Design review of a nanobody against a bacterial TNase-like domain-containing protein

The target was a bacterial TNase-like domain-containing protein, or possibly one domain of it: MIVEQVRVNYTPDGDTLKVWRTTGNGVEEARIRLAFIDAPELSNPDCYAYAVSARAYLRRLLALNETVEARIHGVDAYGRLIAEVISLRSYAHCGLRLVEGGYAALWQCPQSRGEYYAAQDIAQRKRRGIWKTDGPWQAPWRYR

The binder began as this nanobody, numbered sequentially along its chain: EVQLVESGGGLVQAGGSLRLSCVASGITLSDRILAWYRQPPGNERDWVATIYDDRTYYADSVKGRFTVSRDNAKNTLYLQMNSLEPEDTATYYCWDFRYNIWGQGTLVTVSS

Modelled complex:
Amino acid sequence: MIVEQVRVNYTPDGDTLKVWRTTGNGVEEARIRLAFIDAPELSNPDCYAYAVSARAYLRRLLALNETVEARIHGVDAYGRLIAEVISLRSYAHCGLRLVEGGYAALWQCPQSRGEYYAAQDIAQRKRRGIWKTDGPWQAPWRYR
Amino acid sequence: EVQLVESGGGLVQAGGSLRLSCVASGITLSDRILAWYRQPPGNERDWVATIYDDRTYYADSVKGRFTVSRDNAKNTLYLQMNSLEPEDTATYYCWDFRYNIWGQGTLVTVSS
Repeated sequence: MIVEQVRVNYTPDGDTLKVWRTTGNGVEEARIRLAFIDAPELSNPDCYAYAVSARAYLRRLLALNETVEARIHGVDAYGRLIAEVISLRSYAHCGLRLVEGGYAALWQCPQSRGEYYAAQDIAQRKRRGIWKTDGPWQAPWRYR
Repeated sequence: EVQLVESGGGLVQAGGSLRLSCVASGITLSDRILAWYRQPPGNERDWVATIYDDRTYYADSVKGRFTVSRDNAKNTLYLQMNSLEPEDTATYYCWDFRYNIWGQGTLVTVSS
């Protein structure tokens, strides 16, 4: 796992960021896919309201041009950094906050990351967001 | 001002026990998601346990040996650590989920 500071450029949906990353002598744009979670897709009309809510929540956690800590676990086939993101302004852990709020479900989360499972259990018990009613928004990977 | 202060760390032999305390000020612990993390020397912070309401969650490496609890009257979070192993050697931190607030940490050293 590599830890870097990156600057937020844009948050197109509830589990993706575009960031400015400083490497060597330059600044380059990179995409971050939030690790261990999956937010409802804007492109799925059945999930649209939930997808908009997840994006809005992530945008509340992160200000434009804010510097964040990226805890990078790997890179996917599309060149996206698979990372956890923590605001250095508010110290919010974006992925954990999205799950606890009912804005995203766990996806490919290691069993060793129990704080994520605790966060999802809390959201389910409190019937938050995607857990208020049953539907495809609870398992976005199954419907895309 | 919100503060979390850990205590109870120390040197203990393998197989021994310790109880860590985390006293909070500026917040009430009774309705918060709280966790213990640990940072082994030269490594990242690792999740240990979470408590919310009366539900508790544990890392596989500590299940059955560690117990997280809360005393609302004392505004204190506890970690009871039993059957300690050298691999449990770390600085232990309490943590508030909502605001990502950490204590200063308390060092636990487990000798073989």

All structures and effects described here are computed predictions that have not been verified by measurement.

The first candidate carried p.Phe97Arg in CDR3, where the phenylalanine lay against the target's helical residues Leu96, Arg97 and Glu100. Edited this way, the nanobody was predicted to bind less strongly. It could no longer be placed reliably, perhaps because a charged side chain made a poor cover for Leu96 and faced a like charge in target Arg97. Phe97 was kept.

The replacement p.Asn100Arg changed a CDR3 asparagine that touched target Tyr91 and hydrogen-bonded to its backbone. Owing to this change, the modelled complex weakened, and the starting design stood. No dependable binding arrangement emerged. A short amide suits a close approach to a loop's backbone, which the much longer arginine probably could not reproduce.

In CDR2, p.Tyr52Arg replaced a ring that rested on target Ile122 and Lys126. Introduced into the starting design, it produced a predicted loss in binding and was dropped. The new contacts were uncertain, but trading an aromatic surface for a positive charge near Lys126 was a plausible cause.

Also in CDR2, p.Tyr57Glu removed a tyrosine that lay on target Ala118 and Asp121 and hydrogen-bonded to the latter. In predicted binding, this variant was essentially unchanged. Glu57 found no steady partner, and binder Trp47 lost target Glu115. Binder Tyr52, however, left Lys126 and took over the contacts with Ala118 and Asp121, hydrogen bond included, which may have offset the loss. The replacement was not carried forward.

The next candidate, p.Arg98Lys, altered a CDR3 arginine that sat close to the like charge of target Arg97. With it applied, binding was expected to persist at about the same strength. The lysine only grazed target Ser90, Tyr91 and Arg97, and since the positive charge remained, any repulsion probably did too. Arg98 stayed.

With p.Tyr52Phe, the CDR2 ring lying on target Ile122 and Lys126 lost its hydroxyl. So edited, the binder was predicted to hold the target about as strongly as before. Phenylalanine touched the same residues, suggesting that the ring did most of the work in this setting. The starting design remained the best design so far.

The replacement p.Asp53Glu lengthened an acidic CDR2 side chain that had no consistent contact with the target. As a result, the computed complex strengthened greatly. Glu53 formed a salt bridge with target Lys126. The charge was the same as before, so the extra methylene probably supplied the reach that aspartate lacked. This candidate became the best design so far.

Next, p.Phe97Tyr added a hydroxyl to the CDR3 ring that contacted target Leu96, Arg97 and Glu100. Introduced into the best design so far, it produced a large loss in predicted binding and was discarded. The binder's position became uncertain, leaving no contacts to explain the result. The site may have lacked either room or a hydrogen-bond partner for the hydroxyl.

The candidate p.Tyr52Ala cut the CDR2 side chain covering target Ile122 and Lys126 back to a methyl group. Its modelled binding was impaired. Alanine still touched Ile122 but not Lys126, and binder Trp47 lost its contact with target Glu115. Together with the tolerated phenylalanine, this pointed to a need for the ring's broad surface, and Tyr52 was retained.

In p.Thr50Arg, arginine replaced a small CDR2 residue that sat against target Ala118. When this was applied, the hold on the target was expected to weaken sharply. No trustworthy placement was found. Contact between such small side chains implies a close approach to the helix, which probably left no space for a long, charged residue. Thr50 stayed.

In CDR1, p.Ile33Ala shortened a side chain that spanned target Glu100 and Ile122. With this replacement, the nanobody was predicted to bind far less strongly, and it was set aside. The complex had no well-defined arrangement. Isoleucine likely filled the space between two target helices with a nonpolar bulk that alanine could not provide.

The replacement p.Arg55Tyr changed a CDR2 arginine that by then formed a salt bridge with target Asp121, while also lying against the positively charged target Arg125. Owing to it, the modelled complex became much stronger. Tyr55 kept the contact with Arg125 without the salt bridge, and binder Tyr52 gained a hydrogen bond to target Arg128. A neutral ring can lie against an arginine without repulsion, and this, perhaps with the new bond, seemed to outweigh the lost ion pair. The candidate, carrying Glu53 and Tyr55, became the best design so far.

Then came p.Tyr57Met, at a CDR2 tyrosine that now touched target Ala118, Asp121 and Ile122 and still hydrogen-bonded to Asp121. Introduced into the best design so far, it produced a steep predicted loss in binding. Methionine held only Ala118, although binder Arg98 gained a backbone hydrogen bond with target Arg97. Unlike in the earlier glutamate variant, binder Tyr52 did not take over Asp121, which may explain why removing Tyr57 cost so much here. The tyrosine was kept.

The candidate p.Phe97Trp enlarged the CDR3 ring seated on target Leu96, Arg97 and Glu100. Its computed binding was severely impaired. Tryptophan kept Leu96 and Glu100 and reached target Glu115 and Ala119, but it left Arg97, and binder Asn100 lost its hydrogen bond to the backbone of target Tyr91. The larger ring probably sat differently and disturbed the rest of CDR3. It was not adopted.

With p.Tyr52Gln, a flexible amide replaced the CDR2 ring that rested on target Ile122 and Lys126 and hydrogen-bonded to Arg128. Once it was applied, binding was expected to weaken greatly. Glutamine retained Ile122, and both it and binder Tyr57 hydrogen-bonded to target Arg125, but the contacts with Lys126 and Arg128 were gone. The new polar bonds apparently could not substitute for the aromatic surface, so Tyr52 stayed.

The replacement p.Phe97Val put a short, branched side chain where the CDR3 phenylalanine met target Leu96, Arg97 and Glu100. Edited in this way, the binder was predicted to bind much less strongly. Valine merely brushed Arg97, while binder Arg98 gained a salt bridge with Glu100. Though nonpolar, valine was probably too short to reach Leu96, and the candidate was dropped.

At the same position, p.Phe97Leu exchanged the ring on target Leu96, Arg97 and Glu100 for an aliphatic side chain one carbon larger than valine. Owing to this replacement, the predicted complex strengthened. Leucine preserved those contacts, binder Ile33 reached target Ala119, and binder Arg98 gained a backbone hydrogen bond with target Arg97 and a salt bridge with Glu100. Binder Asn100 stopped resting on target Tyr91 but kept its hydrogen bond. Leucine seemed long enough to cover Leu96 yet compact enough to let its neighbours settle closer. This became the best design so far.

The candidate p.Tyr55Phe removed the hydroxyl from the CDR2 ring lying against target Arg125. Introduced into the best design so far, it produced no appreciable change in predicted binding. Phenylalanine also lay against Arg125, suggesting that the uncharged ring mattered more than its hydroxyl. Tyr55 was retained.

The best design overall combined p.Asp53Glu, p.Arg55Tyr and p.Phe97Leu, had a confidently modelled interface, and was predicted to bind far better than the starting nanobody: EVQLVESGGGLVQAGGSLRLSCVASGITLSDRILAWYRQPPGNERDWVATIYEDYTYYADSVKGRFTVSRDNAKNTLYLQMNSLEPEDTATYYCWDLRYNIWGQGTLVTVSS

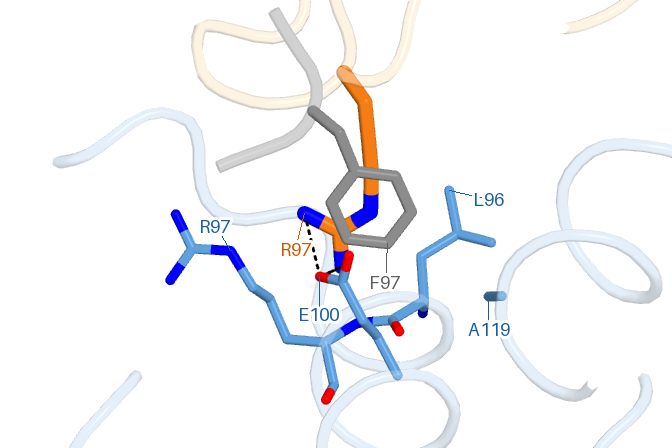
Close-up of p.Phe97Arg, with the old side chain gray, the new one orange, and target Leu96, Arg97, Glu100 and Ala119 blue. Only one of the repeated predictions is pictured each time, with dashes for its possible hydrogen bonds; only those that persist from model to model count as bonds in the text.



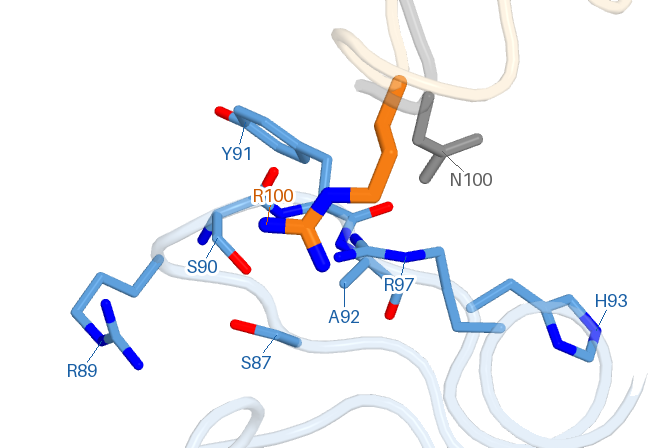
The p.Asn100Arg variant laid onto the earlier design's pose, near target Ser90, Tyr91 and His93.



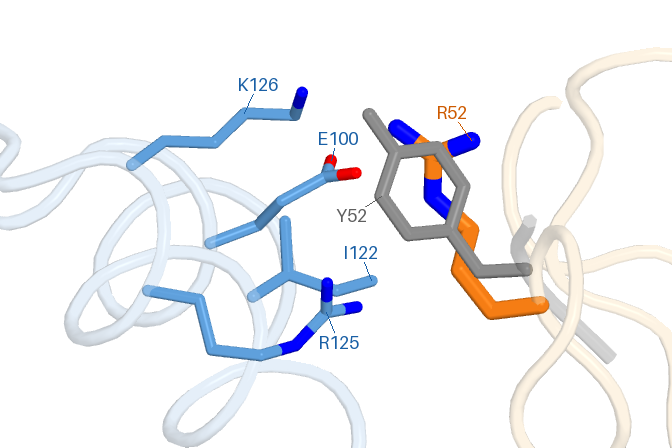
The p.Tyr52Arg site with target Ile122, Arg125 and Lys126.



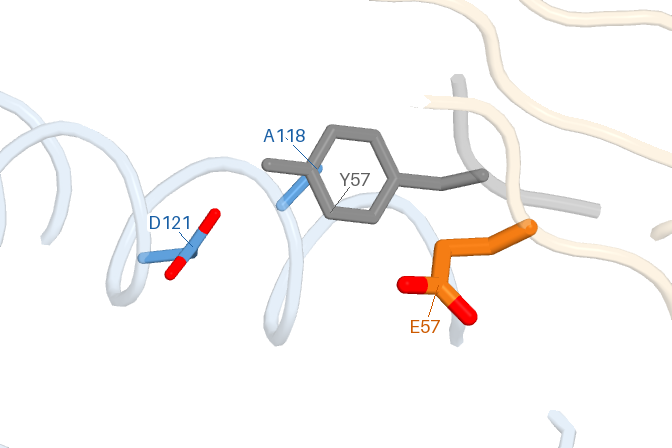
Close-up of p.Tyr57Glu with target Ala118 and Asp121.



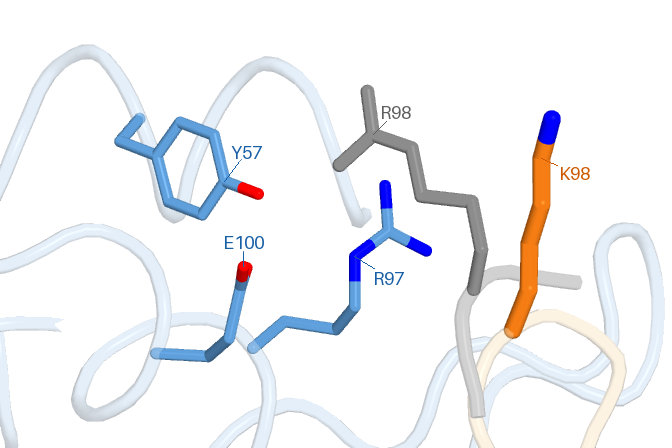
The p.Arg98Lys site with target Arg97 and Glu100.



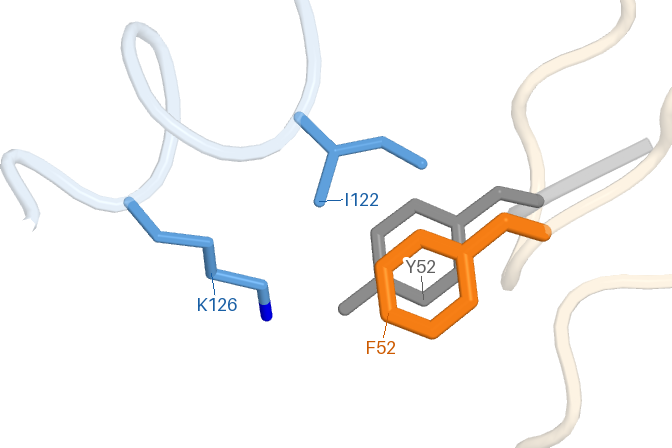
Target Ile122 and Lys126 beside p.Tyr52Phe.



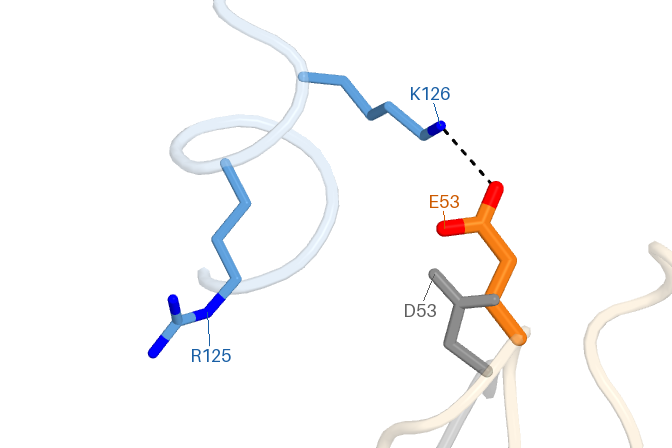
Close-up of p.Asp53Glu with target Arg125 and Lys126.



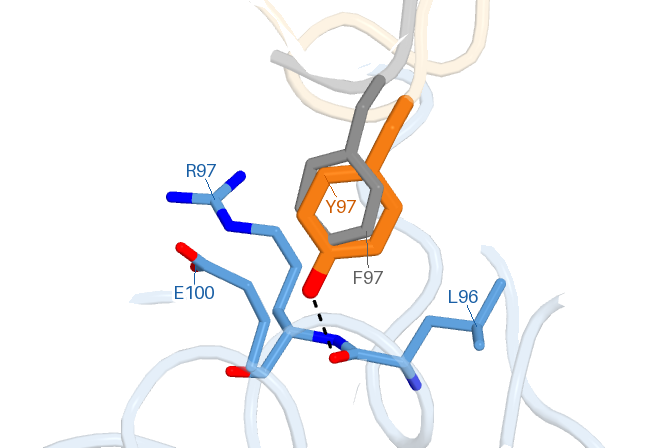
The p.Phe97Tyr site with target Leu96, Arg97 and Glu100.



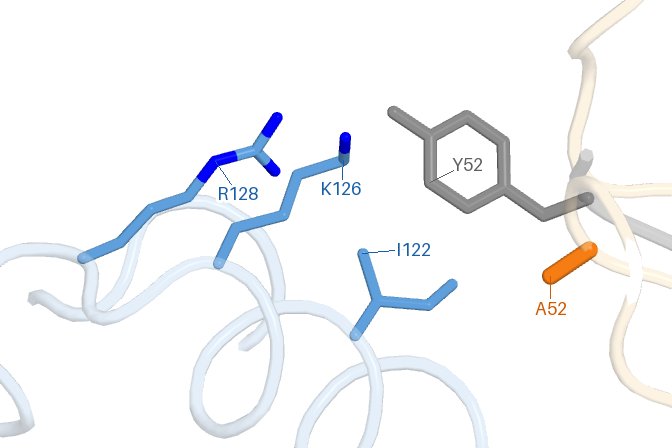
Target Ile122, Lys126 and Arg128 around p.Tyr52Ala.



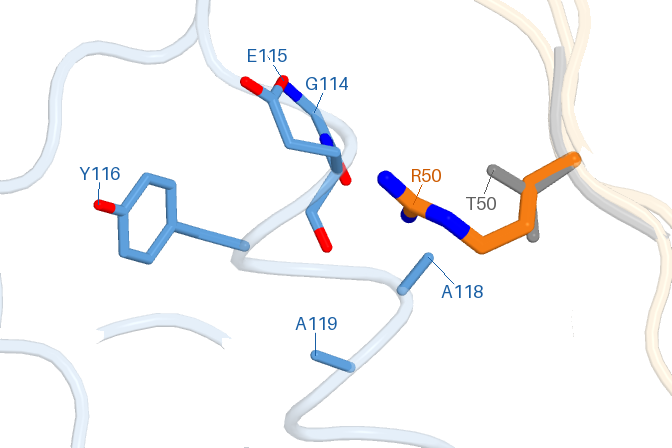
The p.Thr50Arg variant laid onto the earlier design's pose, near target Glu115, Ala118 and Ala119.



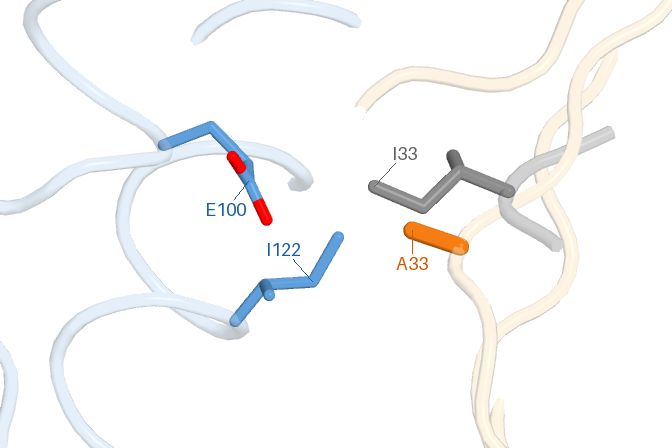
Close-up of p.Ile33Ala with target Glu100 and Ile122.



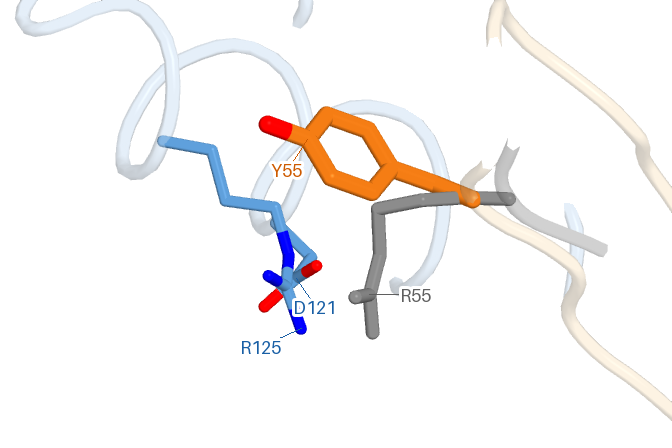
Target Asp121 and Arg125 beside p.Arg55Tyr.



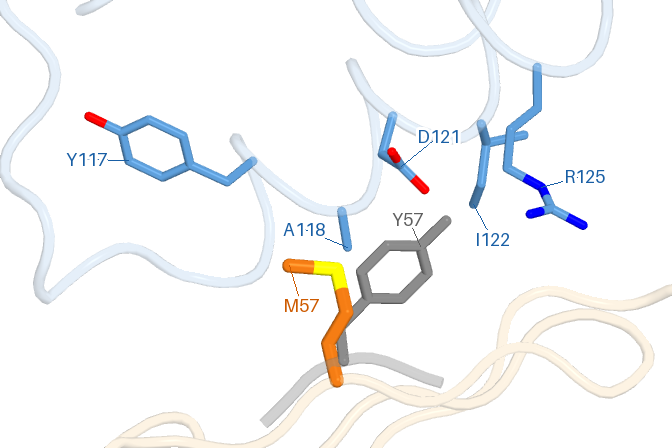
The p.Tyr57Met site with target Ala118, Asp121 and Ile122.



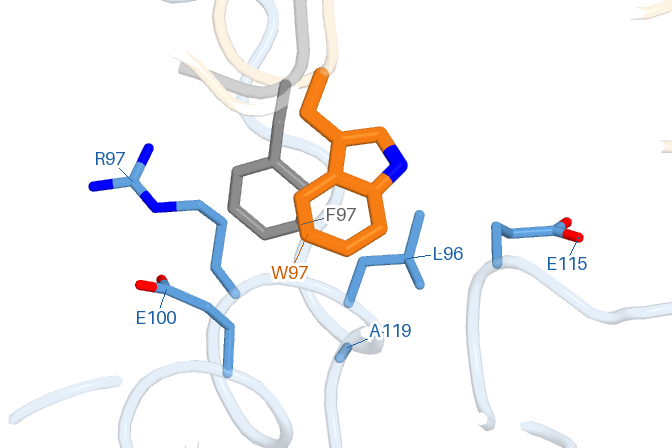
Close-up of p.Phe97Trp with target Leu96, Glu100, Glu115 and Ala119.



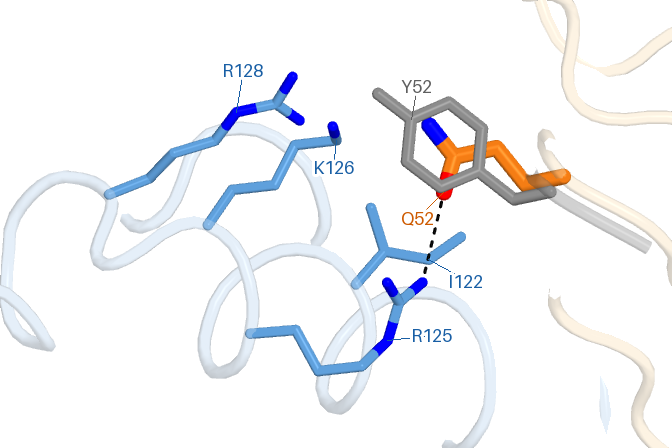
Target Ile122, Arg125, Lys126 and Arg128 around p.Tyr52Gln.



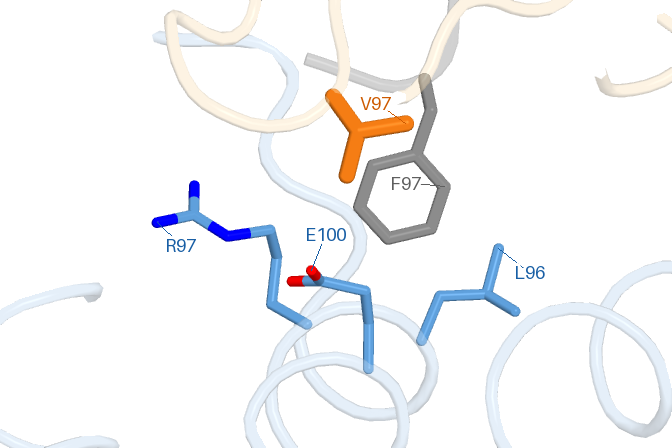
The p.Phe97Val site with target Leu96, Arg97 and Glu100.



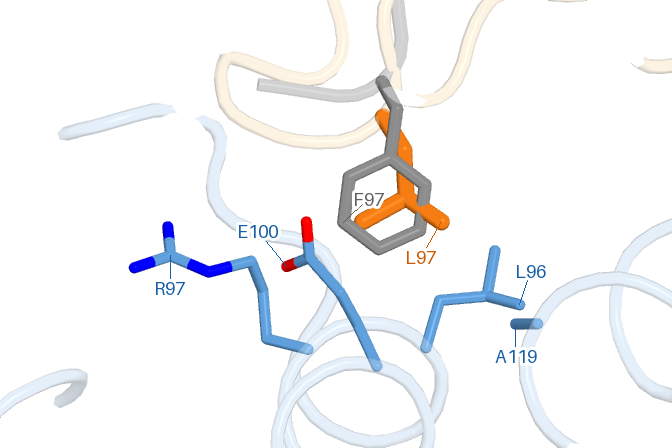
Close-up of p.Phe97Leu with target Leu96, Arg97, Glu100 and Ala119.



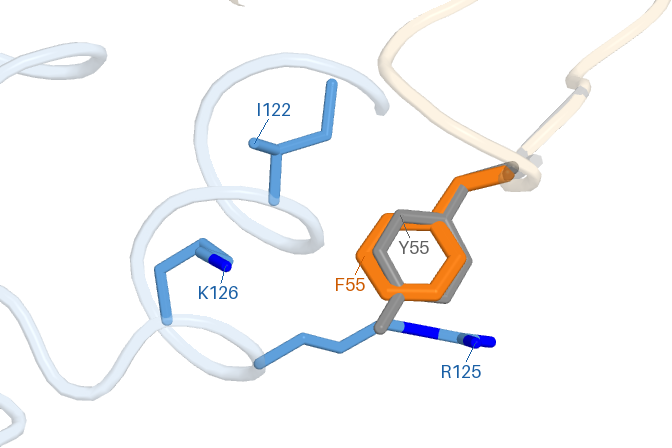
Target Ile122, Arg125 and Lys126 around p.Tyr55Phe.



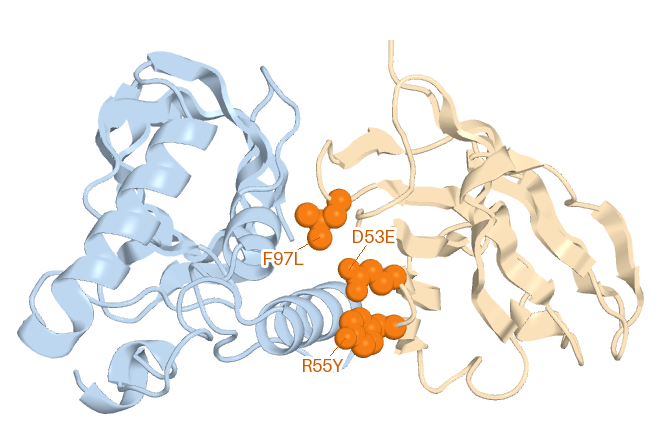
The whole final complex, with the target pale blue, the binder pale orange and the side chains that differ from the start as orange spheres.

The predictions favored a binder that covered the target's helical surface around Leu96, Ala118 and Ile122 with closely fitted side chains. That meant isoleucine at binder position 33, a small residue such as threonine at 50, and a medium-sized nonpolar one at 97, where leucine outdid phenylalanine, while valine, tryptophan, tyrosine and arginine fell short. Facing target Asp121, Arg125 and Lys126, they favored aromatic rings at 52 and 55, a glutamate at 53 to reach the lysine, and a tyrosine at 57 to hydrogen-bond to the aspartate. Binder Arg98 and Asn100 added polar links, while Tyr37, Trp47 and Trp95 made contact but were never varied. The predictions argued against arginine beside the target's basic residues or in tight spaces, and against giving up well-fitted packing for new polar contacts.